Q: The target is a three-helix bundle dimerization domain-containing protein from the Terrabacteria group: MTAESTASNHVLMPSSDEIRRLEELPDRLAQRFPAISTWTITTIVHEVHHGFDGRPVREFVPLLVERVAARQLVSAVR

The starting binder is a nanobody, numbered sequentially along its chain: EVQLVESGGGVVQPGGSLRLSCAASGFTISRNIMYWYRQAAGIERELIASILRDGSASYVKSVKGRFTISRDNSENTMYLQMNSLRAEDTGLYYCAKGALVPLGSDPYDFELTMYWGQGTLVTVSS

Predicted structure:
Amino acid sequence: MTAESTASNHVLMPSSDEIRRLEELPDRLAQRFPAISTWTITTIVHEVHHGFDGRPVREFVPLLVERVAARQLVSAVR
Amino acid sequence: EVQLVESGGGVVQPGGSLRLSCAASGFTISRNIMYWYRQAAGIERELIASILRDGSASYVKSVKGRFTISRDNSENTMYLQMNSLRAEDTGLYYCAKGALVPLGSDPYDFELTMYWGQGTLVTVSS
């Protein structure tokens, strides 16, 4: 066997649609929260998204991430 | 029980260096996204650096190139190497971790909870 046979590297990953929708969140949230840096917003989105790792039903994950992140950002502005 | 203890703060001249430490207990730092924040007098805490579970690091623009976040997983300790320090870097430095906790009435809704250390003071002055 001469090739690196890493069949496990095709393990289930978030869909490209999920990733795309999550990549759009920081800019959208930055428009709602202009006093908070995009760096901070992106960090919060990433942390919240990580909390959904391993959940089998992925269809609403971007919406749930946005809800939770926005709640945190409202608290940070106050 | 989650605990974070910062150390390594002190007084340095502009252009100097300091290395901060964050000793963690009650959880494994390599399984968490870890953060450094700082707080200058009269303003809110500012996120300045993060290290992801895979070890990749990210920085706010004002410290990028001068500060380096790292960790020693065998000691369960995170570090912040601060070089080329400036007066505006003066403040109380905190390490932190987040945890996503469910809201009690909705199993699909969460809030982000942050755990903080006590902070370590960095003063950059001539």

A: All structures and binding changes here are computed predictions rather than measurements.

Q: What is the predicted impact of swapping the binder's serine 58 to methionine and tyrosine 59 to leucine, both in CDR2?

A: Predicted binding strength decreases, so the starting design remains the baseline. Neither it nor the mutant docks reliably, leaving no contacts to explain why.

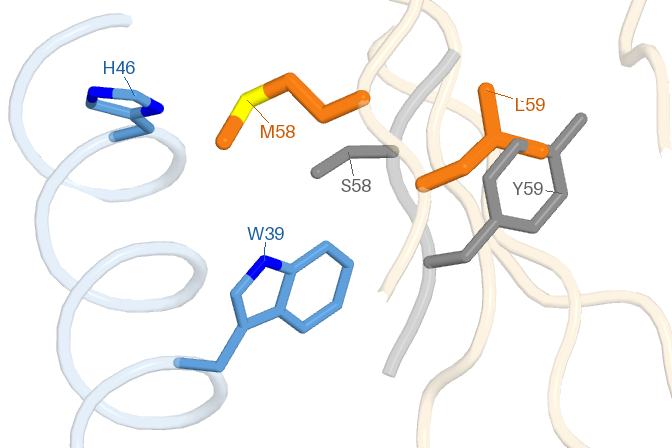
Serine 58 to methionine and tyrosine 59 to leucine near target Trp39 and His46, with old side chains gray, new ones orange and target residues blue. Here and below, any dashes link polar atoms that lie close in one sampled model; only those that persist from model to model count as bonds in the text.

Q: Is a mutant with serine 50 to glycine in CDR2 and leucine 100 to phenylalanine in CDR3 expected to be a better binder?

A: No, it is predicted to be poorer, and both swaps are dropped. Its placement is also too uncertain to suggest a cause.

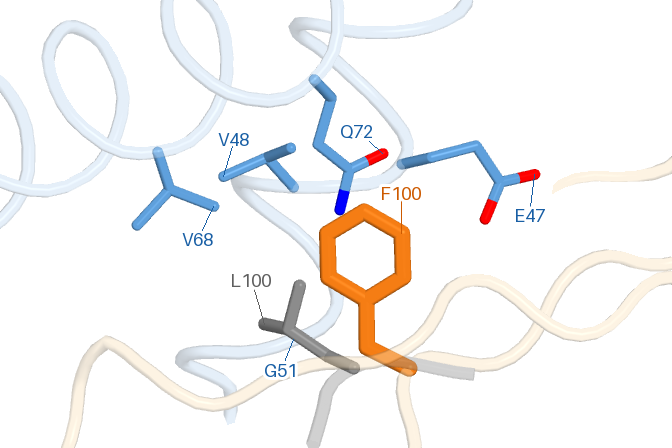
Leucine 100 to phenylalanine near target Glu47, Val48 and Gly51.

Q: Could aspartate 109 to tryptophan, in CDR3, give a tighter modelled hold?

A: No, the modelled hold is looser, again without a dependable structure to interpret. Asp109 stays.

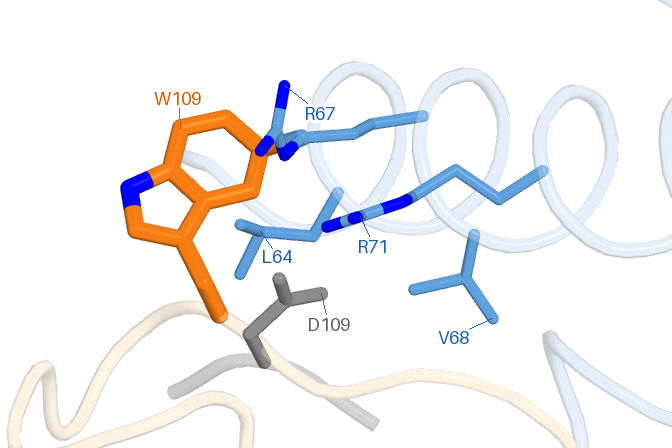
Aspartate 109 to tryptophan near target Leu64, Arg67 and Arg71.

Q: Should we expect leucine 52 to glutamate, in CDR2, to bind worse than the baseline?

A: No, it is predicted to bind better, and it becomes the baseline. The binder now settles into a defined position, with Glu52 lying against target His46 and hydrogen bonding to it. A carboxylate can accept a hydrogen bond from histidine where leucine cannot, which probably helps anchor the loop.

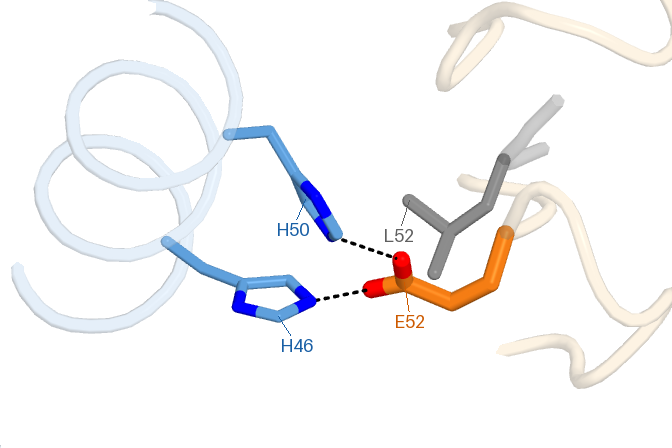
Leucine 52 to glutamate near target His46 and His50.

Q: Ile33 in CDR1 rests against target His46 and His50. Does isoleucine 33 to aspartate leave predicted affinity intact?

A: Yes, predicted affinity is about the same, and the swap is not kept. Asp33 sits near the like charge of target Glu47, usually an unfavorable pairing, though no clear cost appears here.

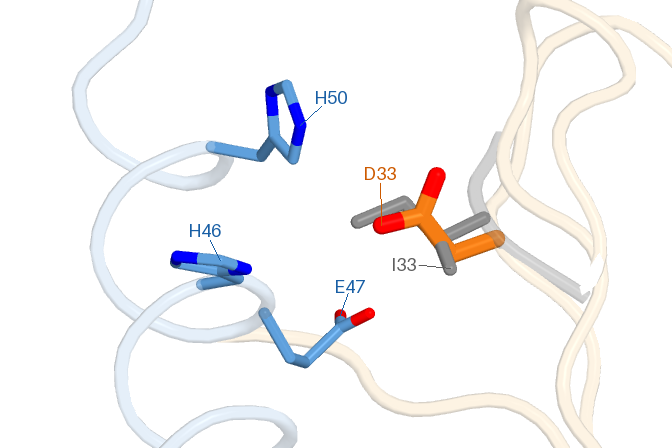
Isoleucine 33 to aspartate near target His46, Glu47 and His50.

Q: Binder Ser58 only grazes target Trp39. What does serine 58 to arginine do to the modelled complex?

A: Nothing notable happens to its predicted strength, so Ser58 stays. Arg58 lies against Trp39, and the backbone of binder Leu47 gains a hydrogen bond to that tryptophan, but these additions apparently bring little net benefit.

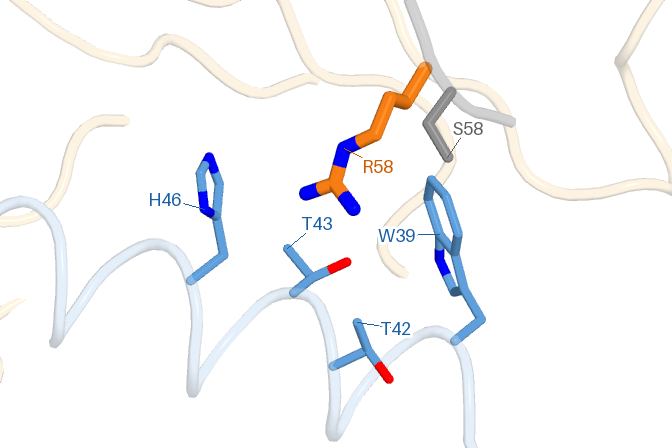
Serine 58 to arginine near target Trp39, Thr42 and Thr43.

Q: Leu112 in CDR3 nestles against target Glu47, Val48 and Gln72. How does leucine 112 to serine affect predicted binding?

A: Predicted binding falls sharply, and Leu112 stays. The mutant has no reliable placement. Small, polar serine probably cannot fill the space that leucine occupies against these helical residues.

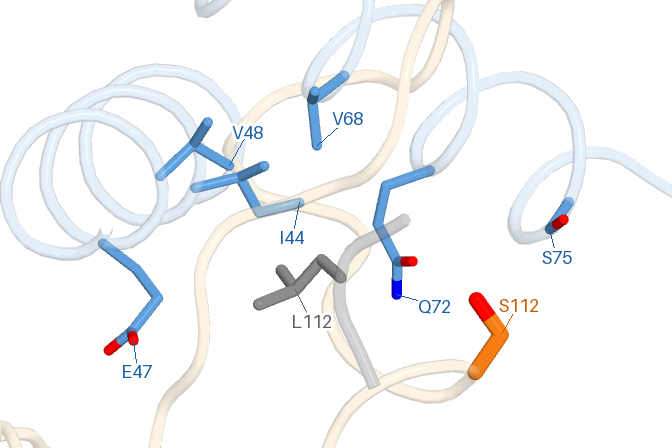
Leucine 112 to serine, laid onto the earlier design's pose, near target Ile44, Glu47, Val48 and Gln72.

Q: Tyr108 in CDR3 contacts target Leu64. Is tyrosine 108 to arginine expected to make a better binder?

A: No, a far poorer one is predicted, so the baseline stands. Docking becomes uncertain, plausibly because a flexible, charged side chain is a poor substitute for an aromatic ring against leucine.

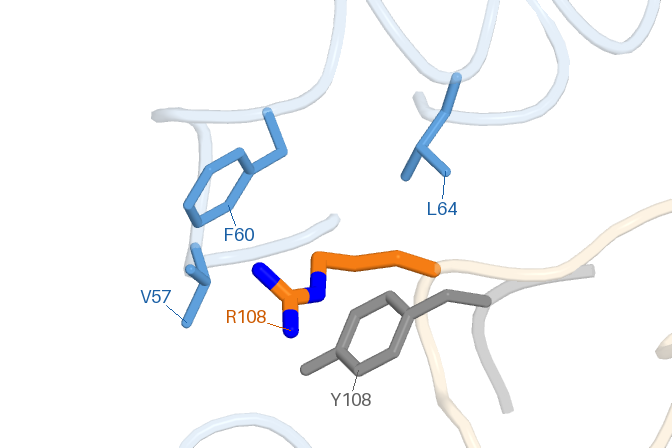
Tyrosine 108 to arginine near target Val57, Phe60 and Leu64.

Q: Tyr35 in CDR1 touches target Thr43 and Glu47, hydrogen bonding to the latter, while binder Asp109 forms salt bridges with target Arg67 and Arg71. Could tyrosine 35 to tryptophan with aspartate 109 to tyrosine tighten the modelled hold?

A: No, the modelled hold is much looser, with no trustworthy arrangement, and neither swap is kept. Tryptophan lacks tyrosine's hydroxyl, and tyrosine lacks aspartate's charge. Either loss could matter, and this mutant cannot separate them.

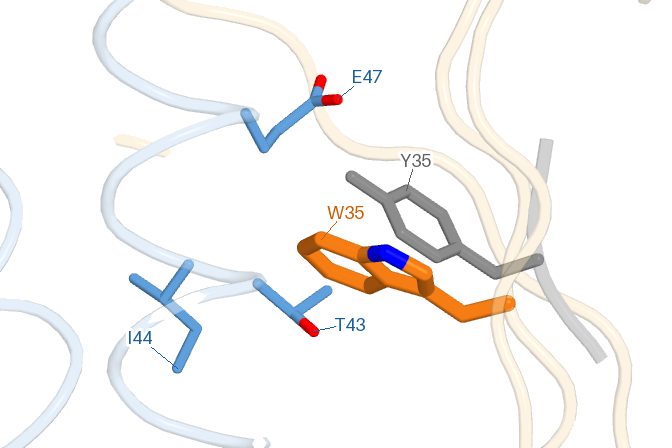
Tyrosine 35 to tryptophan near target Thr43, Ile44 and Glu47.

Q: Arg53 in CDR2 leans on target His50 and forms a salt bridge with target Asp53. Binder Leu100 covers target Val48, Gly51 and Phe52. Should we expect worse binding from arginine 53 to asparagine with leucine 100 to glutamine?

A: Yes, predicted binding is far worse, and both are discarded. The binder no longer docks convincingly. Removing a charge pair and putting a polar amide on a nonpolar patch may each contribute.

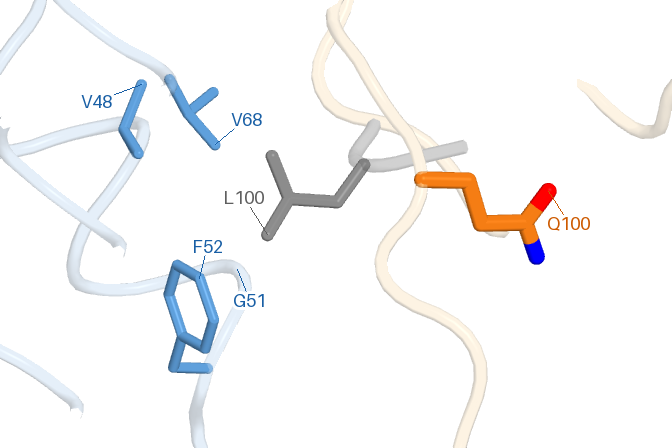
Leucine 100 to glutamine near target Val48, Gly51 and Phe52.

Q: Binder Tyr59 just brushes target Trp39. Does tyrosine 59 to threonine preserve predicted affinity?

A: Yes, computed affinity is similar, and the baseline is unchanged. Thr59 makes equally slight contact, suggesting that the ring contributes little here.

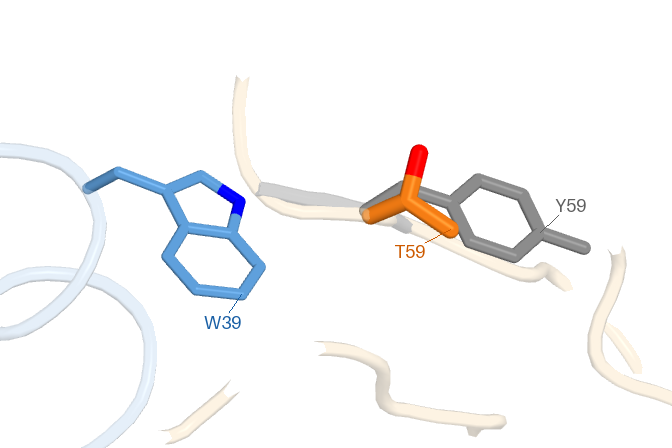
Tyrosine 59 to threonine near target Trp39.

Q: Binder Ser58 still skims target Trp39, and Leu100 still meets target Val48, Gly51 and Phe52. What do serine 58 to glycine and leucine 100 to isoleucine do to the modelled complex?

A: They are predicted to strengthen it, and both enter the baseline alongside Glu52. Gly58 hardly reaches Trp39, while Ile100 keeps Val48 and Gly51 but loses Phe52. These contacts don't explain the gain. Glycine's backbone freedom or isoleucine's branching might improve the fit, but neither swap can be credited alone.

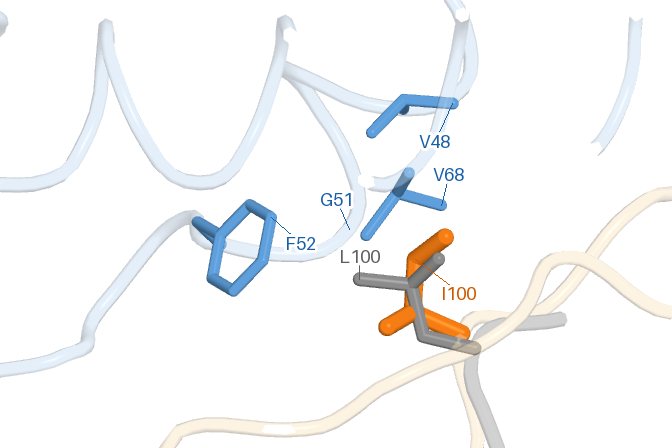
Leucine 100 to isoleucine near target Val48, Gly51 and Phe52.

Q: Binder Tyr59 remains at the edge of target Trp39, and Leu112 against target Glu47, Val48 and Gln72. What is the predicted impact of tyrosine 59 to alanine with leucine 112 to glycine?

A: Predicted binding strength decreases greatly, and the pair is dropped. The placement becomes unreliable. Losing Leu112 is the likelier cause, since serine there is very damaging on its own, whereas position 59 tolerates threonine.

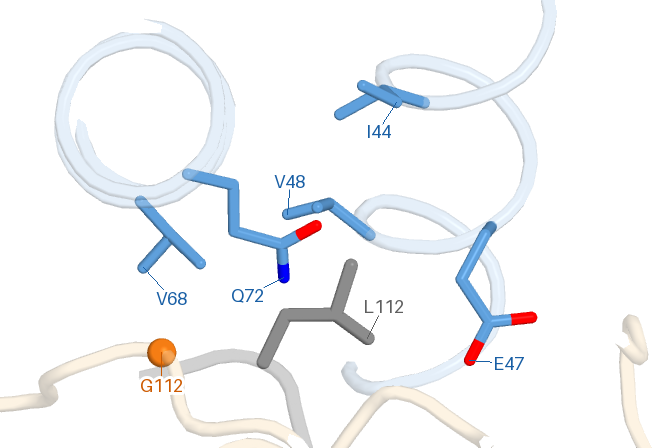
Leucine 112 to glycine near target Ile44, Glu47, Val48 and Gln72.

Q: Binder Ile33 now touches target Glu47 as well as His46 and His50. On this baseline, is isoleucine 33 to aspartate expected to make a better binder?

A: No, it is predicted to be poorer, so Ile33 stays. Asp33 again approaches the negative charge of Glu47. The same swap is neutral on the earlier baseline, so the cost of repulsion or lost packing seems to depend on the surrounding residues.

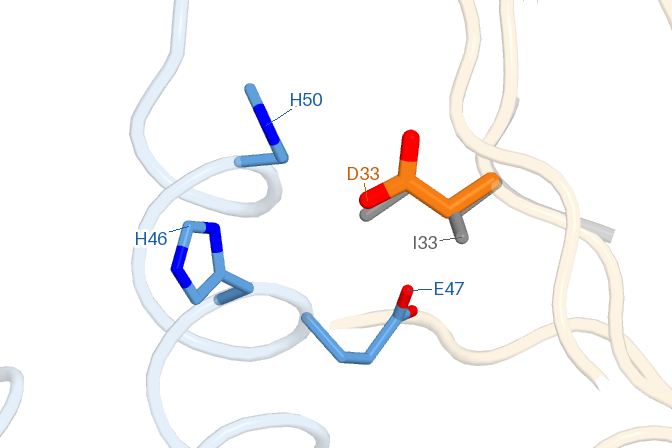
Isoleucine 33 to aspartate beside target His46, Glu47 and His50.

Q: Phe110 in CDR3 lies against target Phe52 and Arg55, with a backbone hydrogen bond to target Arg71. Could phenylalanine 110 to isoleucine tighten the modelled hold?

A: Yes, the modelled hold is much tighter, and this mutant becomes the baseline. Ile110 keeps the backbone bond and sits on target Gly51 and Phe52. Binder Pro107 now meets Arg55 and hydrogen bonds to it through the backbone, while binder Leu47 reaches target Thr40.

Some contacts go: binder Ile33 leaves target His46, Ile100 leaves target Val48, and Arg53 loses its salt bridge to target Asp53. The smaller hydrophobic side chain probably lets CDR3 settle in a way that outweighs these losses.

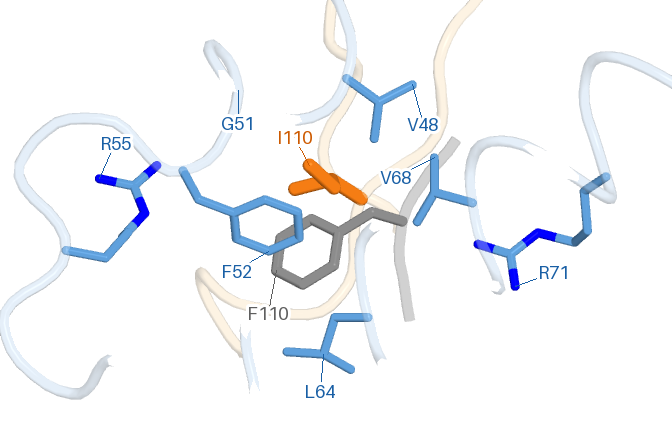
Phenylalanine 110 to isoleucine near target Gly51, Phe52, Arg55 and Arg71.

Q: Met114 in CDR3 makes only glancing contact with target Gln72. Should we expect methionine 114 to tryptophan to bind worse?

A: Yes, it is predicted to bind worse, so Met114 stays. Trp114 presses against Gln72 and hydrogen bonds to it, and binder Arg53 regains its salt bridge and bonds to target His50. However, binder Leu112 loses contact with target Ile44. The bulky ring may disturb hydrophobic packing that matters more than the added polar contacts.

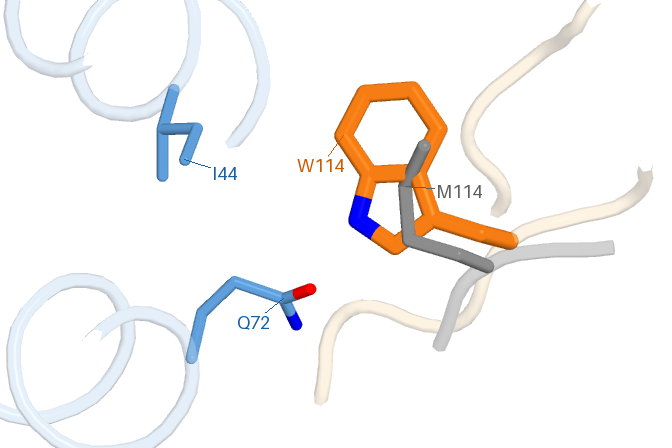
Methionine 114 to tryptophan near target Ile44 and Gln72.

Q: Which design is best overall?

A: The one combining leucine 52 to glutamate, serine 58 to glycine, leucine 100 to isoleucine and phenylalanine 110 to isoleucine. It is predicted to bind far better than the start, with moderate confidence in its interface.

Its sequence is: EVQLVESGGGVVQPGGSLRLSCAASGFTISRNIMYWYRQAAGIERELIASIERDGSAGYVKSVKGRFTISRDNSENTMYLQMNSLRAEDTGLYYCAKGAIVPLGSDPYDIELTMYWGQGTLVTVSS

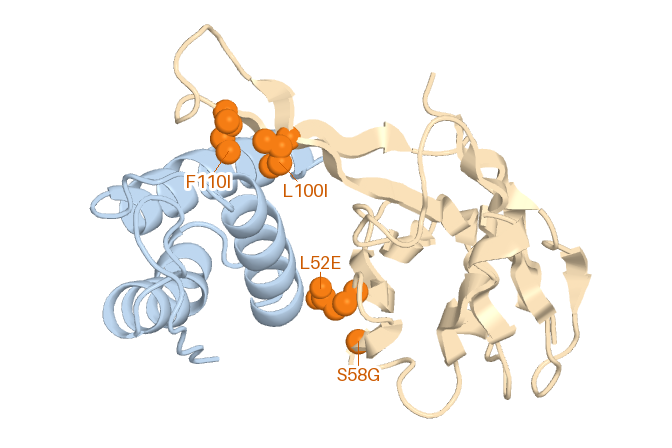
The whole final complex, with the target pale blue, the binder pale orange and side chains that differ from the start as orange spheres.

Q: What does this target want from a binder?

A: The predictions favor a CDR3 with well-fitted hydrophobic side chains: Leu112 against target Ile44, Glu47, Val48 and Gln72, Ile110 over target Gly51 and Phe52, and Ile100 on Gly51. They also favor aromatic Tyr108, which lies among target Phe52, Arg55, Val57 and Leu64 and hydrogen bonds to the Val57 backbone.

The favored polar pairings are binder Glu52 with target His46 and, less directly tested, binder Tyr35 with target Glu47 and an acidic residue at 109. Framework Leu47 and Val60 cover target Trp39, though no swap tests them.

The predictions argue against a small residue at binder position 112, arginine at 108, aromatics at 109, aspartate at 33 and tryptophan at 114. Extra contacts alone do not ensure better predicted binding, especially when they come at the expense of the packing around Leu112.